# A helical minibinder against a Planktothrix YkgJ family protein

The surface this binder covers is a largely helical face of a YkgJ family cysteine cluster protein from Planktothrix, where aromatic side chains lie among many acidic ones. The binder, 94 residues long, meets it with its second and third helices.

Target sequence: MTTWLCIKQCGACCHLDPSERPELDQYLAPKDLQLYLSLVGEDGWCINFDSETKECKIYDQRPRFCRVESDIFQELYGIEASELNDFAIDCCQQQIEGVYGDSSPEIERFNQAVGYES

Starting binder: MIEKIRRVIEKFQELVEISKELAKDEGLKRLAYLVIFLIRERIKRARAMIEAIKRGEPTEKEQEKFLKRSLNSLDVLHRVVQMMARQLEERRRQ

Co-folded model of the target and the binder:
């Protein structure tokens, strides 16, 4: 049984680089897209990312597109509650793997924390 | 192993085509494009794994873990695509 959760010292969701997301304007509303692009730092990381802690400096104040939360995903995308947990895990796995690699300590920590088969 | 991974890529490609049709509906557009993005990333990683296997680089254990993870993602995304197809069909009946 797997249960989605956010792990500490990950930071994968703060890697915003729009060059890796060419259809970003198709899955973000215009206001969210403007906000997203305003957060992109010179190196592709969010200006609010703390590279020493590997956490967001404004974690509790994150924009909704940075929140992997059931109500927000249902509101943004219309995904049904029965699919949400597994979909959120897959999204996070993709982002962590893309940022840190398929065999990274970060992906192994995430998979262990959510109960994904180790 | 390479043949198993190629079959997974083919299944992901089928889901991309279905999702592209679903993306034409304005109410499904955002989720469909997100699913397309996720699938394309899986295909890219799967193609890279095939090339690594040809070079003899990953252990058999690493290859099996990759395949299992890819099959799980395929199942998750297939269910989301089926969910979108049901929602579209229901809207067209109303």
């Amino acid at each position: 049984m797997t249960t989605w959760l956010c792990i500490k010292q990950c930071g994968a969701c703060c890697h915003l680089d729009p060059s890796e997301r060419p259809e970003l304007d198709q899955y973000l509303a215009p206001k969210d897209l403007q906000l997203y692009l305003s957060l992109v730092g010179e190196d592709g990381w969010c200006i609010n990312f703390d590279s020493e802690t590997k956490e967001c400096k404004i974690y509790d104040q994150r924009p909704r597109f940075c929140r992997v939360e059931s109500d927000i995903f249902q509101e943004l995308y219309g995904i049904e509650a029965s699919e949400l947990n597994d979909f959120a895990i897959d999204c996070c796995q993709q982002q962590i793997e893309g940022v840190y690699g398929d065999s990274s300590p970060e992906i192994e920590r995430f998979n262990q924390a959510v109960g994904y088969e180790s | 192993m390479i043949e198993k991974i190629r079959r997974v890529i083919e299944k992901f490609q089928e889901l991309v085509e279905i999702s592209k049709e679903l993306a034409k509906d304005e109410g499904l557009k955002r989720l469909a494009y997100l699913v397309i993005f996720l699938i394309r990333e899986r295909i890219k990683r799967a193609r890279a794994m095939i090339e690594a296997i040809k070079r003899g680089e990953p252990t058999e254990k690493e290859q099996e873990k990759f395949l299992k993870r890819s099959l799980n993602s395929l199942d998750v995304l297939h269910r989301v695509v089926q969910m979108m197809a049901r929602q579209l069909e229901e809207r067209r009946r109303q």

The structures are computed, as is every verdict on whether a mutation strengthens, weakens or preserves binding; nothing is measured. Each variant is built on the best design so far, the template, and compared with it. Mutations always refer to the binder.

## Helix 2 and the target's aromatic patch

The first variant changes arginine 6 to lysine and arginine 42 to lysine. Binder Arg6, on helix 1, has no steady target contact, while Arg42 forms salt bridges with target Asp90 and Glu97 and rests against Gln94. With these mutations, the binder ends up binding better in the prediction, and both enter the template. Lys42 gives up Glu97, keeps Asp90 and hydrogen-bonds to Gln94, while binder Arg69 also reaches Asp90. Position 42 is the likelier cause, perhaps because the smaller charged group fits more neatly here.

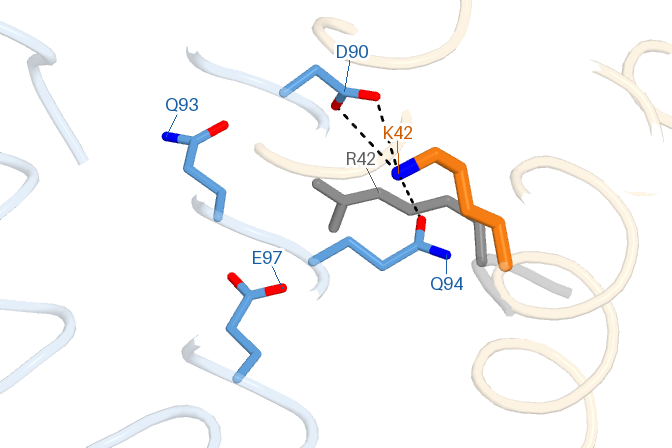
Arginine 42 to lysine beside target Asp90, Gln94 and Glu97, with the old side chain gray, the new one orange and target residues blue. Here and below, any dashes link polar atoms that lie close in one sampled model; only those that persist from model to model count as bonds in the text.

Next come phenylalanine 37 to tyrosine and arginine 79 to leucine. Binder Phe37 lies against target Arg21, Pro22 and Tyr27; Arg79 pairs with target Glu83 and Asp86. The variant is predicted to be on par with the template, which stays. Tyr37 keeps the ring's contacts, and Leu79 only grazes Glu83, suggesting that those salt bridges contribute little.

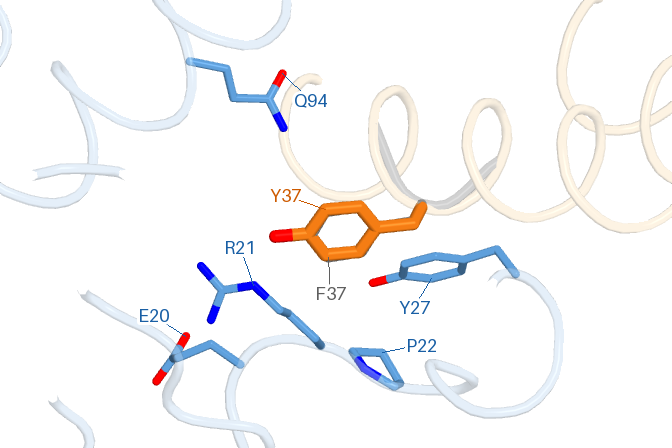
Phenylalanine 37 to tyrosine, with target Arg21, Pro22 and Tyr27.

Leucine 34 to glutamine is paired with leucine 77 to valine. Binder Leu34 sits against target Tyr27, Tyr77 and Phe87, and Leu77 also touches Phe87. Against the template, this variant loses heavily on predicted affinity. Gln34 retains only Phe87, and Val77 no longer reaches it. A polar amide and a shortened side chain probably both serve this aromatic patch poorly.

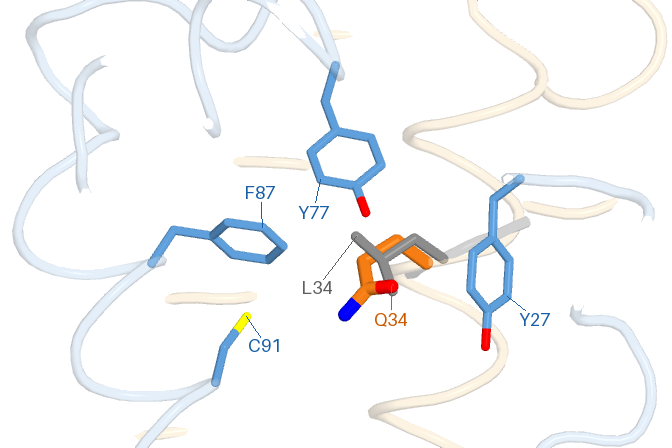
Leucine 34 to glutamine, with target Tyr27, Tyr77 and Phe87.

Another variant combines leucine 34 to phenylalanine, among those same target rings, with lysine 42 to phenylalanine, at the link to target Asp90 and Gln94. The predicted call is reduced binding. Phe34 keeps its aromatic neighbours and adds target Cys91, but Phe42 only leans on Gln94. The lost polar bonds may be the cost, or the bulkier Phe34 may displace nearby side chains.

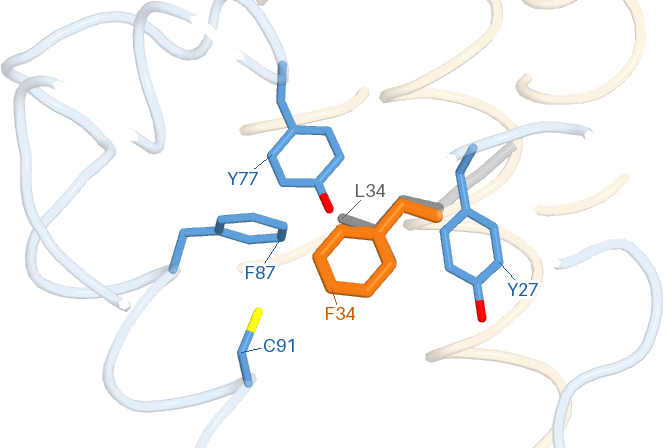
Leucine 34 to phenylalanine, with target Tyr27, Tyr77, Phe87 and Cys91.

The binder is next altered by leucine 34 to valine, again in the aromatic patch, and serine 73 to threonine, where the serine hydrogen-bonds to target Asp90. Its modelled grip loosens. Thr73 preserves the bond, while Val34 touches the target's tyrosines but falls short of Phe87. Leucine's particular length and shape seem to suit position 34, although threonine may share the blame.

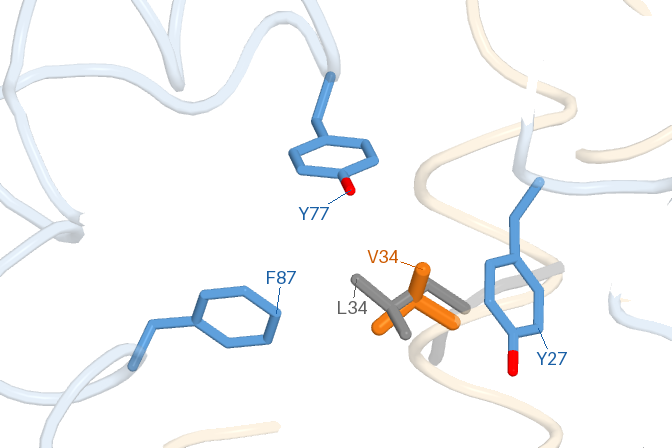
Leucine 34 to valine, with target Tyr27, Tyr77 and Phe87.

## The acidic flank and the interface edges

Lysine 68 to leucine and asparagine 72 to valine fall on helix 3, where Lys68 hydrogen-bonds to the backbone of target Glu117 and Asn72 touches target Tyr116. With this pair, the binder is expected to bind worse. Val72 still meets Tyr116, but Leu68 has no steady partner. Losing the backbone bond, and exposing hydrophobic surface in its place, could explain this.

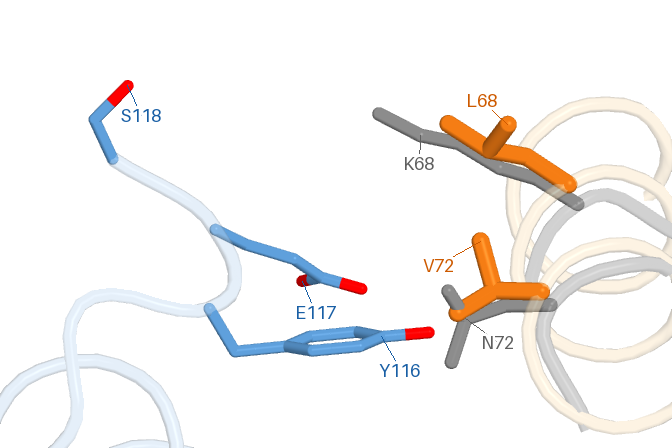
Lysine 68 to leucine and asparagine 72 to valine, with target Tyr116, Glu117 and Ser118.

Leucine 31 to alanine comes with arginine 69 to methionine. Binder Leu31 touches target Tyr77, Ile79 and Phe87; Arg69 bridges target Asp90 and Glu97 and lies along Gln93 and Tyr116. In terms of predicted binding, the variant is level with the template and is not adopted. Ala31 keeps only Tyr77, and Met69 only Tyr116. The contacts do not explain why so much can go.

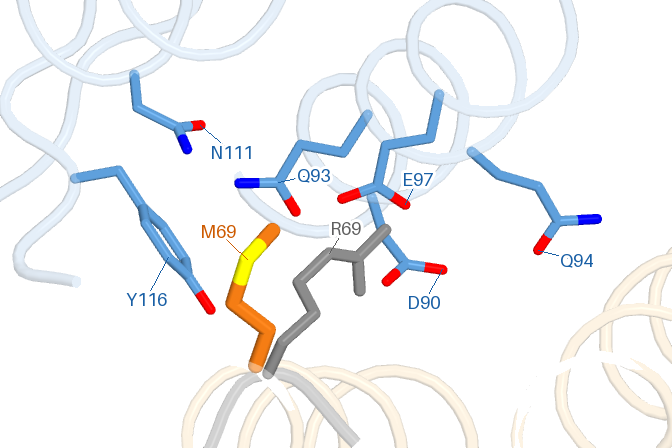
Arginine 69 to methionine, with target Asp90, Gln93, Glu97 and Tyr116.

Now tyrosine 33 to glutamine accompanies lysine 42 to arginine. Binder Tyr33 covers target Glu23, Gln26 and Tyr27, and Lys42 holds target Asp90 and Gln94. This variant loses to the template by a wide margin in computed affinity. Gln33 touches only Gln26, while Arg42 regains Glu97 but drops the hydrogen bond to Gln94. Removing the ring plausibly adds to the cost of undoing the earlier lysine mutation.

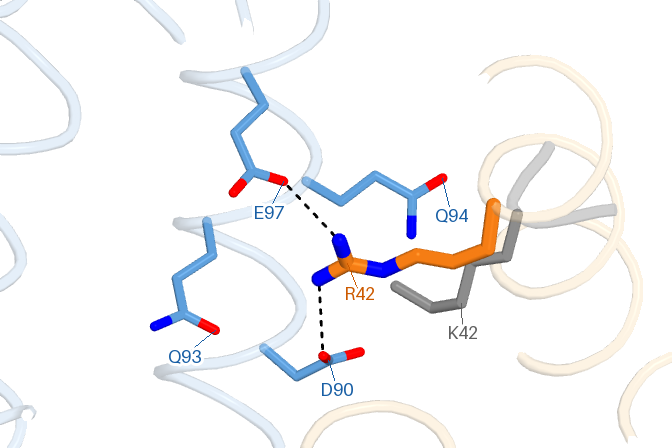
Lysine 42 to arginine, with target Asp90, Gln94 and Glu97.

Arginine 30 to isoleucine and leucine 77 to arginine replace residues that rest on target Tyr27, Ala29 and Tyr77, and on target Phe87, respectively. The calculation indicates weaker binding. Ile30 keeps the tyrosines, while binder Arg77 leaves Phe87 to bond with target Asp90 and Gln94. Those polar links apparently fail to repay the lost packing, which extends to binder Leu31, Leu34 and Leu38.

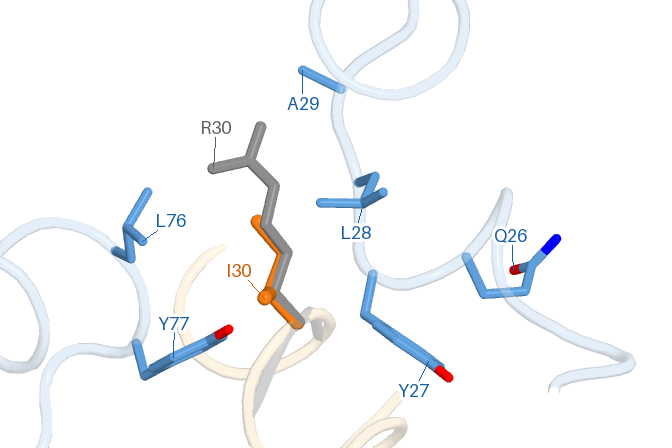
Arginine 30 to isoleucine, with target Tyr27, Ala29 and Tyr77.

Serine 73 to histidine and arginine 79 to asparagine alter the hydrogen bond to target Asp90 and the salt bridges to target Glu83 and Asp86. The predicted grip loosens sharply. His73 still bonds to Asp90, but binder Arg69 loses that partner, and Asn79 scarcely reaches Glu83. Since leucine was tolerated at 79, crowding by histidine is a reasonable suspect, though asparagine also favors helices less.

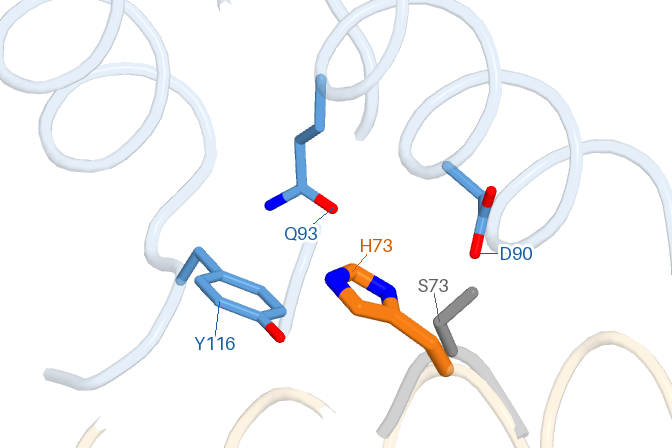
Serine 73 to histidine, with target Asp90, Gln93 and Tyr116.

## Around target Phe87 and Gln94

Leucine 38 to lysine joins arginine 79 to tyrosine. Binder Leu38 touches target Phe87 and Cys91 and makes a backbone hydrogen bond with Gln94; Arg79 pairs with target Glu83 and Asp86. The binder ends up binding about as well as before in the model, so the template stands. Lys38 preserves the packing and adds bonds to Asp90 and Gln94, while Tyr79 only brushes Glu83. The cost of shedding water from lysine's charge may offset its new bonds.

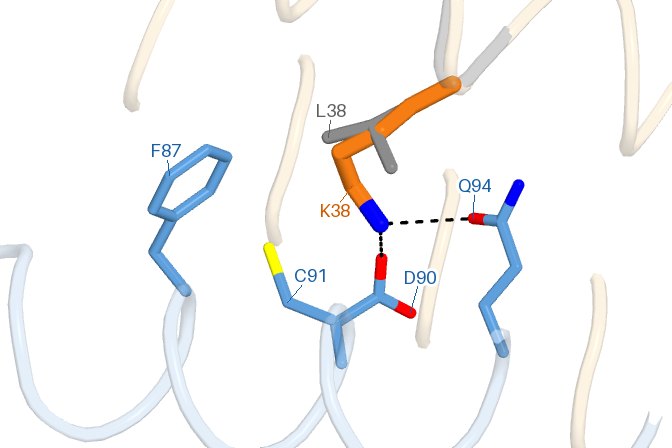
Leucine 38 to lysine, with target Phe87, Asp90, Cys91 and Gln94.

Glutamate 41 to methionine is tried with lysine 42 to phenylalanine. Binder Glu41 grazes target Glu20 and Gln94, next to Lys42 and its bonds to Asp90 and Gln94. The pair is predicted to make the binder inferior to the template. Met41 remains marginal, and Phe42 keeps only packing on Gln94, pointing to the lysine's lost polar bonds.

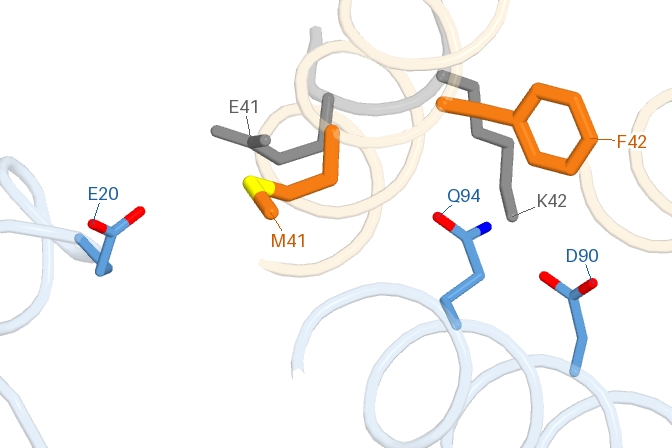
Glutamate 41 to methionine and lysine 42 to phenylalanine, with target Glu20, Asp90 and Gln94.

Tyrosine 33 to phenylalanine goes with arginine 45 to tryptophan. Binder Tyr33 lies over target Glu23, Gln26 and Tyr27; Arg45 bonds to target Glu97 and the Gln94 backbone. The variant ties on predicted affinity and is set aside. Phe33 keeps the same neighbours, suggesting that the ring matters more than the hydroxyl. Trp45 spreads over target Gln94, Glu97 and Gly98, perhaps making up for the salt bridge.

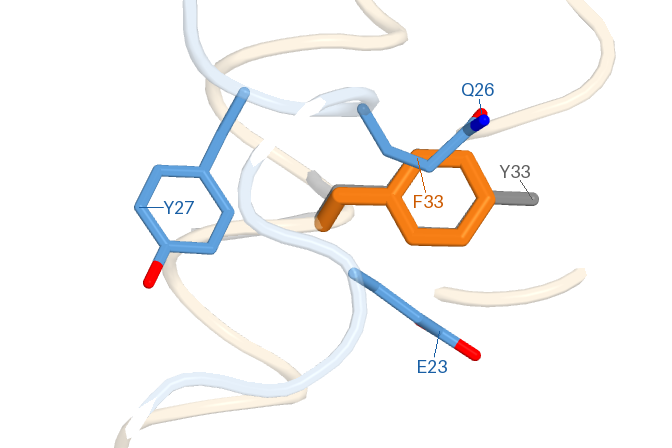
Tyrosine 33 to phenylalanine, with target Glu23, Gln26 and Tyr27.

Then come leucine 77 to methionine and valine 81 to isoleucine. Binder Leu77 rests on target Phe87, and Val81 has no steady target contact. The predicted call is enhanced binding, and both mutations join the template. Met77 still meets Phe87, and Ile81 still has no steady partner, so the contacts leave the gain unexplained. Flexible methionine may fit the ring better, or isoleucine may firm up the binder itself.

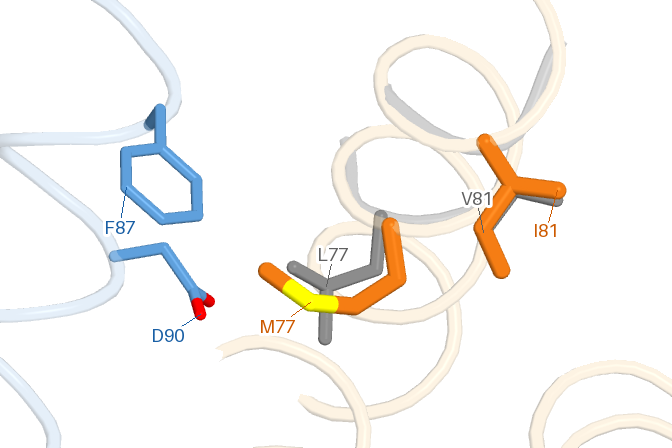
Leucine 77 to methionine and valine 81 to isoleucine, with target Phe87 and Asp90.

## The polar contacts near target Asp90

The updated template is altered by glutamate 41 to glutamine and lysine 42 to phenylalanine. Binder Glu41 just reaches target Gln94, while Lys42 bonds to both Asp90 and Gln94. The computed grip slackens. Gln41 stays peripheral and Phe42 again forfeits the polar bonds. Phenylalanine has now fared worse with each companion mutation, strengthening the case for lysine.

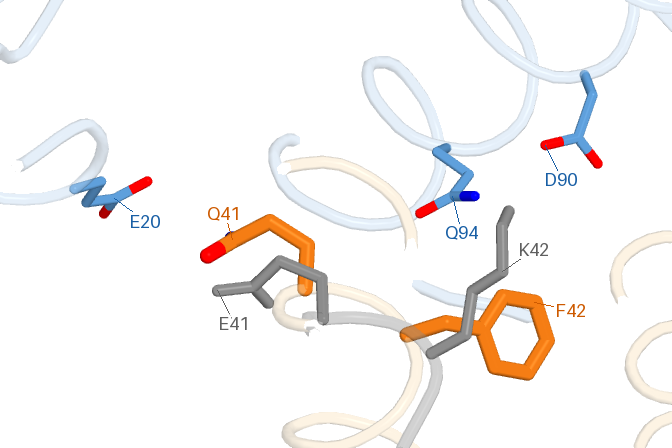
Glutamate 41 to glutamine and lysine 42 to phenylalanine, with target Glu20, Asp90 and Gln94.

Arginine 69 to isoleucine is combined with methionine 83 to leucine. Binder Arg69 spans target Asp90, Gln93, Glu97 and Tyr116; Met83 lies against target Ile79, Glu80 and Glu83. The binder ends up with weaker predicted binding. Ile69 touches only target Ser118, and Leu83 only Glu80. Methionine at 69 also lacked salt bridges yet was tolerated, so the loss of Tyr116 contact or the thinner packing at 83 may matter more.

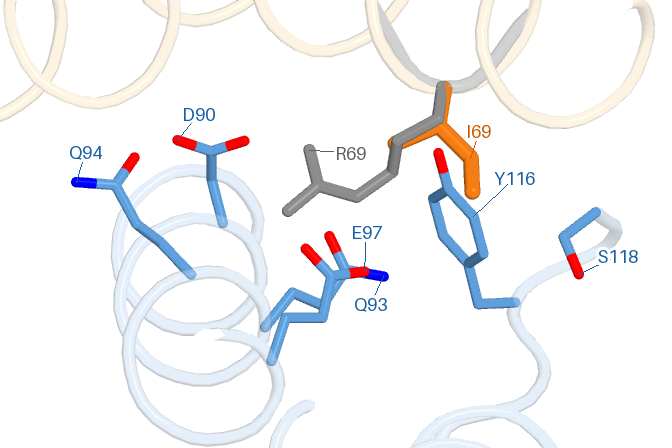
Arginine 69 to isoleucine, with target Asp90, Glu97, Tyr116 and Ser118.

Leucine 38 to asparagine and arginine 79 to methionine replace the residue touching target Phe87, Cys91 and Gln94 and the one paired with target Glu83 and Asp86. Predicted binding is comparable to the template's, and neither is kept. Asn38 hydrogen-bonds to Gln94, and Met79 rests on Glu83. Binder Val35 now contacts Phe87, possibly filling in for the leucine.

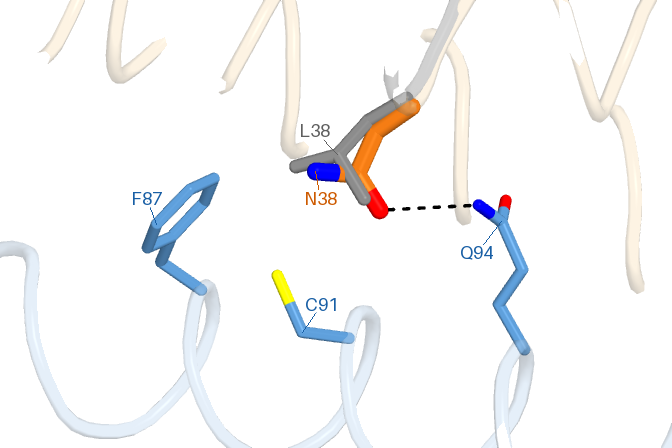
Leucine 38 to asparagine, with target Phe87, Cys91 and Gln94.

Arginine 69 to glutamine and serine 73 to proline change two partners of target Asp90, the arginine also reaching target Gln93, Glu97 and Tyr116. Against the template, the variant loses on modelled affinity. Gln69 merely skims target Tyr116 and Ser118, and Pro73 barely meets Asp90 and Tyr116. Both bonds to Asp90 disappear, and proline may also distort helix 3.

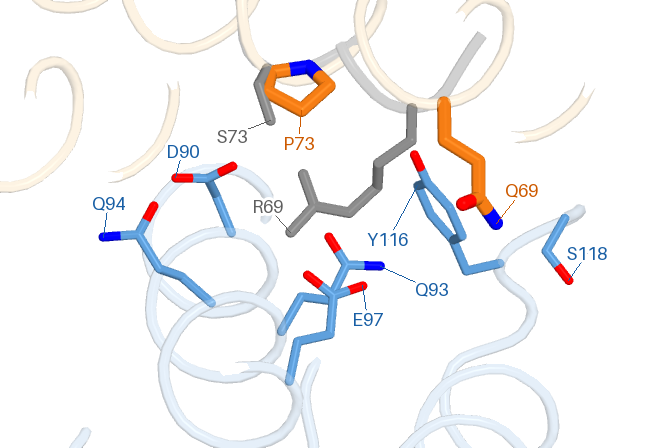
Arginine 69 to glutamine and serine 73 to proline, with target Asp90, Glu97, Tyr116 and Ser118.

## What this surface wants

The best design carries arginine 6 to lysine, arginine 42 to lysine, leucine 77 to methionine and valine 81 to isoleucine. Its interface is modelled with confidence, and it is predicted to bind far better than the starting binder.

Final binder: MIEKIKRVIEKFQELVEISKELAKDEGLKRLAYLVIFLIREKIKRARAMIEAIKRGEPTEKEQEKFLKRSLNSLDVMHRVIQMMARQLEERRRQ

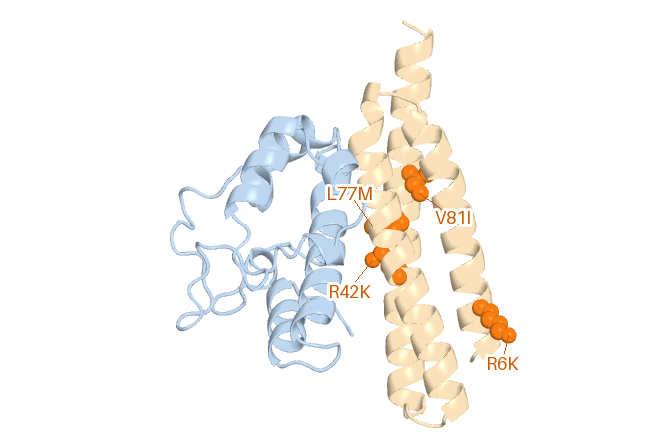
The final complex, with the target pale blue, the binder pale orange and side chains that differ from the start as orange spheres.

Mutations always came in pairs, so individual preferences are inferences. The predictions favor hydrophobic cover for target Tyr27, Tyr77 and Phe87: on the binder, leucine at 34, methionine or leucine at 77, and aromatic rings at 33 and 37. Around target Asp90 and Gln94, they favor lysine at binder position 42 and a small hydrogen-bonding serine at 73. Binder Arg69, Met83 and the Lys68 and Asn72 pair are worth retaining on less certain evidence.

Binder positions 31, 38 and 45 look more forgiving, and 79 accepts several uncharged side chains despite its acidic neighbours. The predictions argue against replacing Leu34, shortening or charging position 77, removing the ring at 33, putting phenylalanine at 42, or introducing bulk or proline at 73. Extra salt bridges alone bring no dependable predicted gain; what seems to count is a close fit on the aromatic patch, with well-placed polar bonds beside it.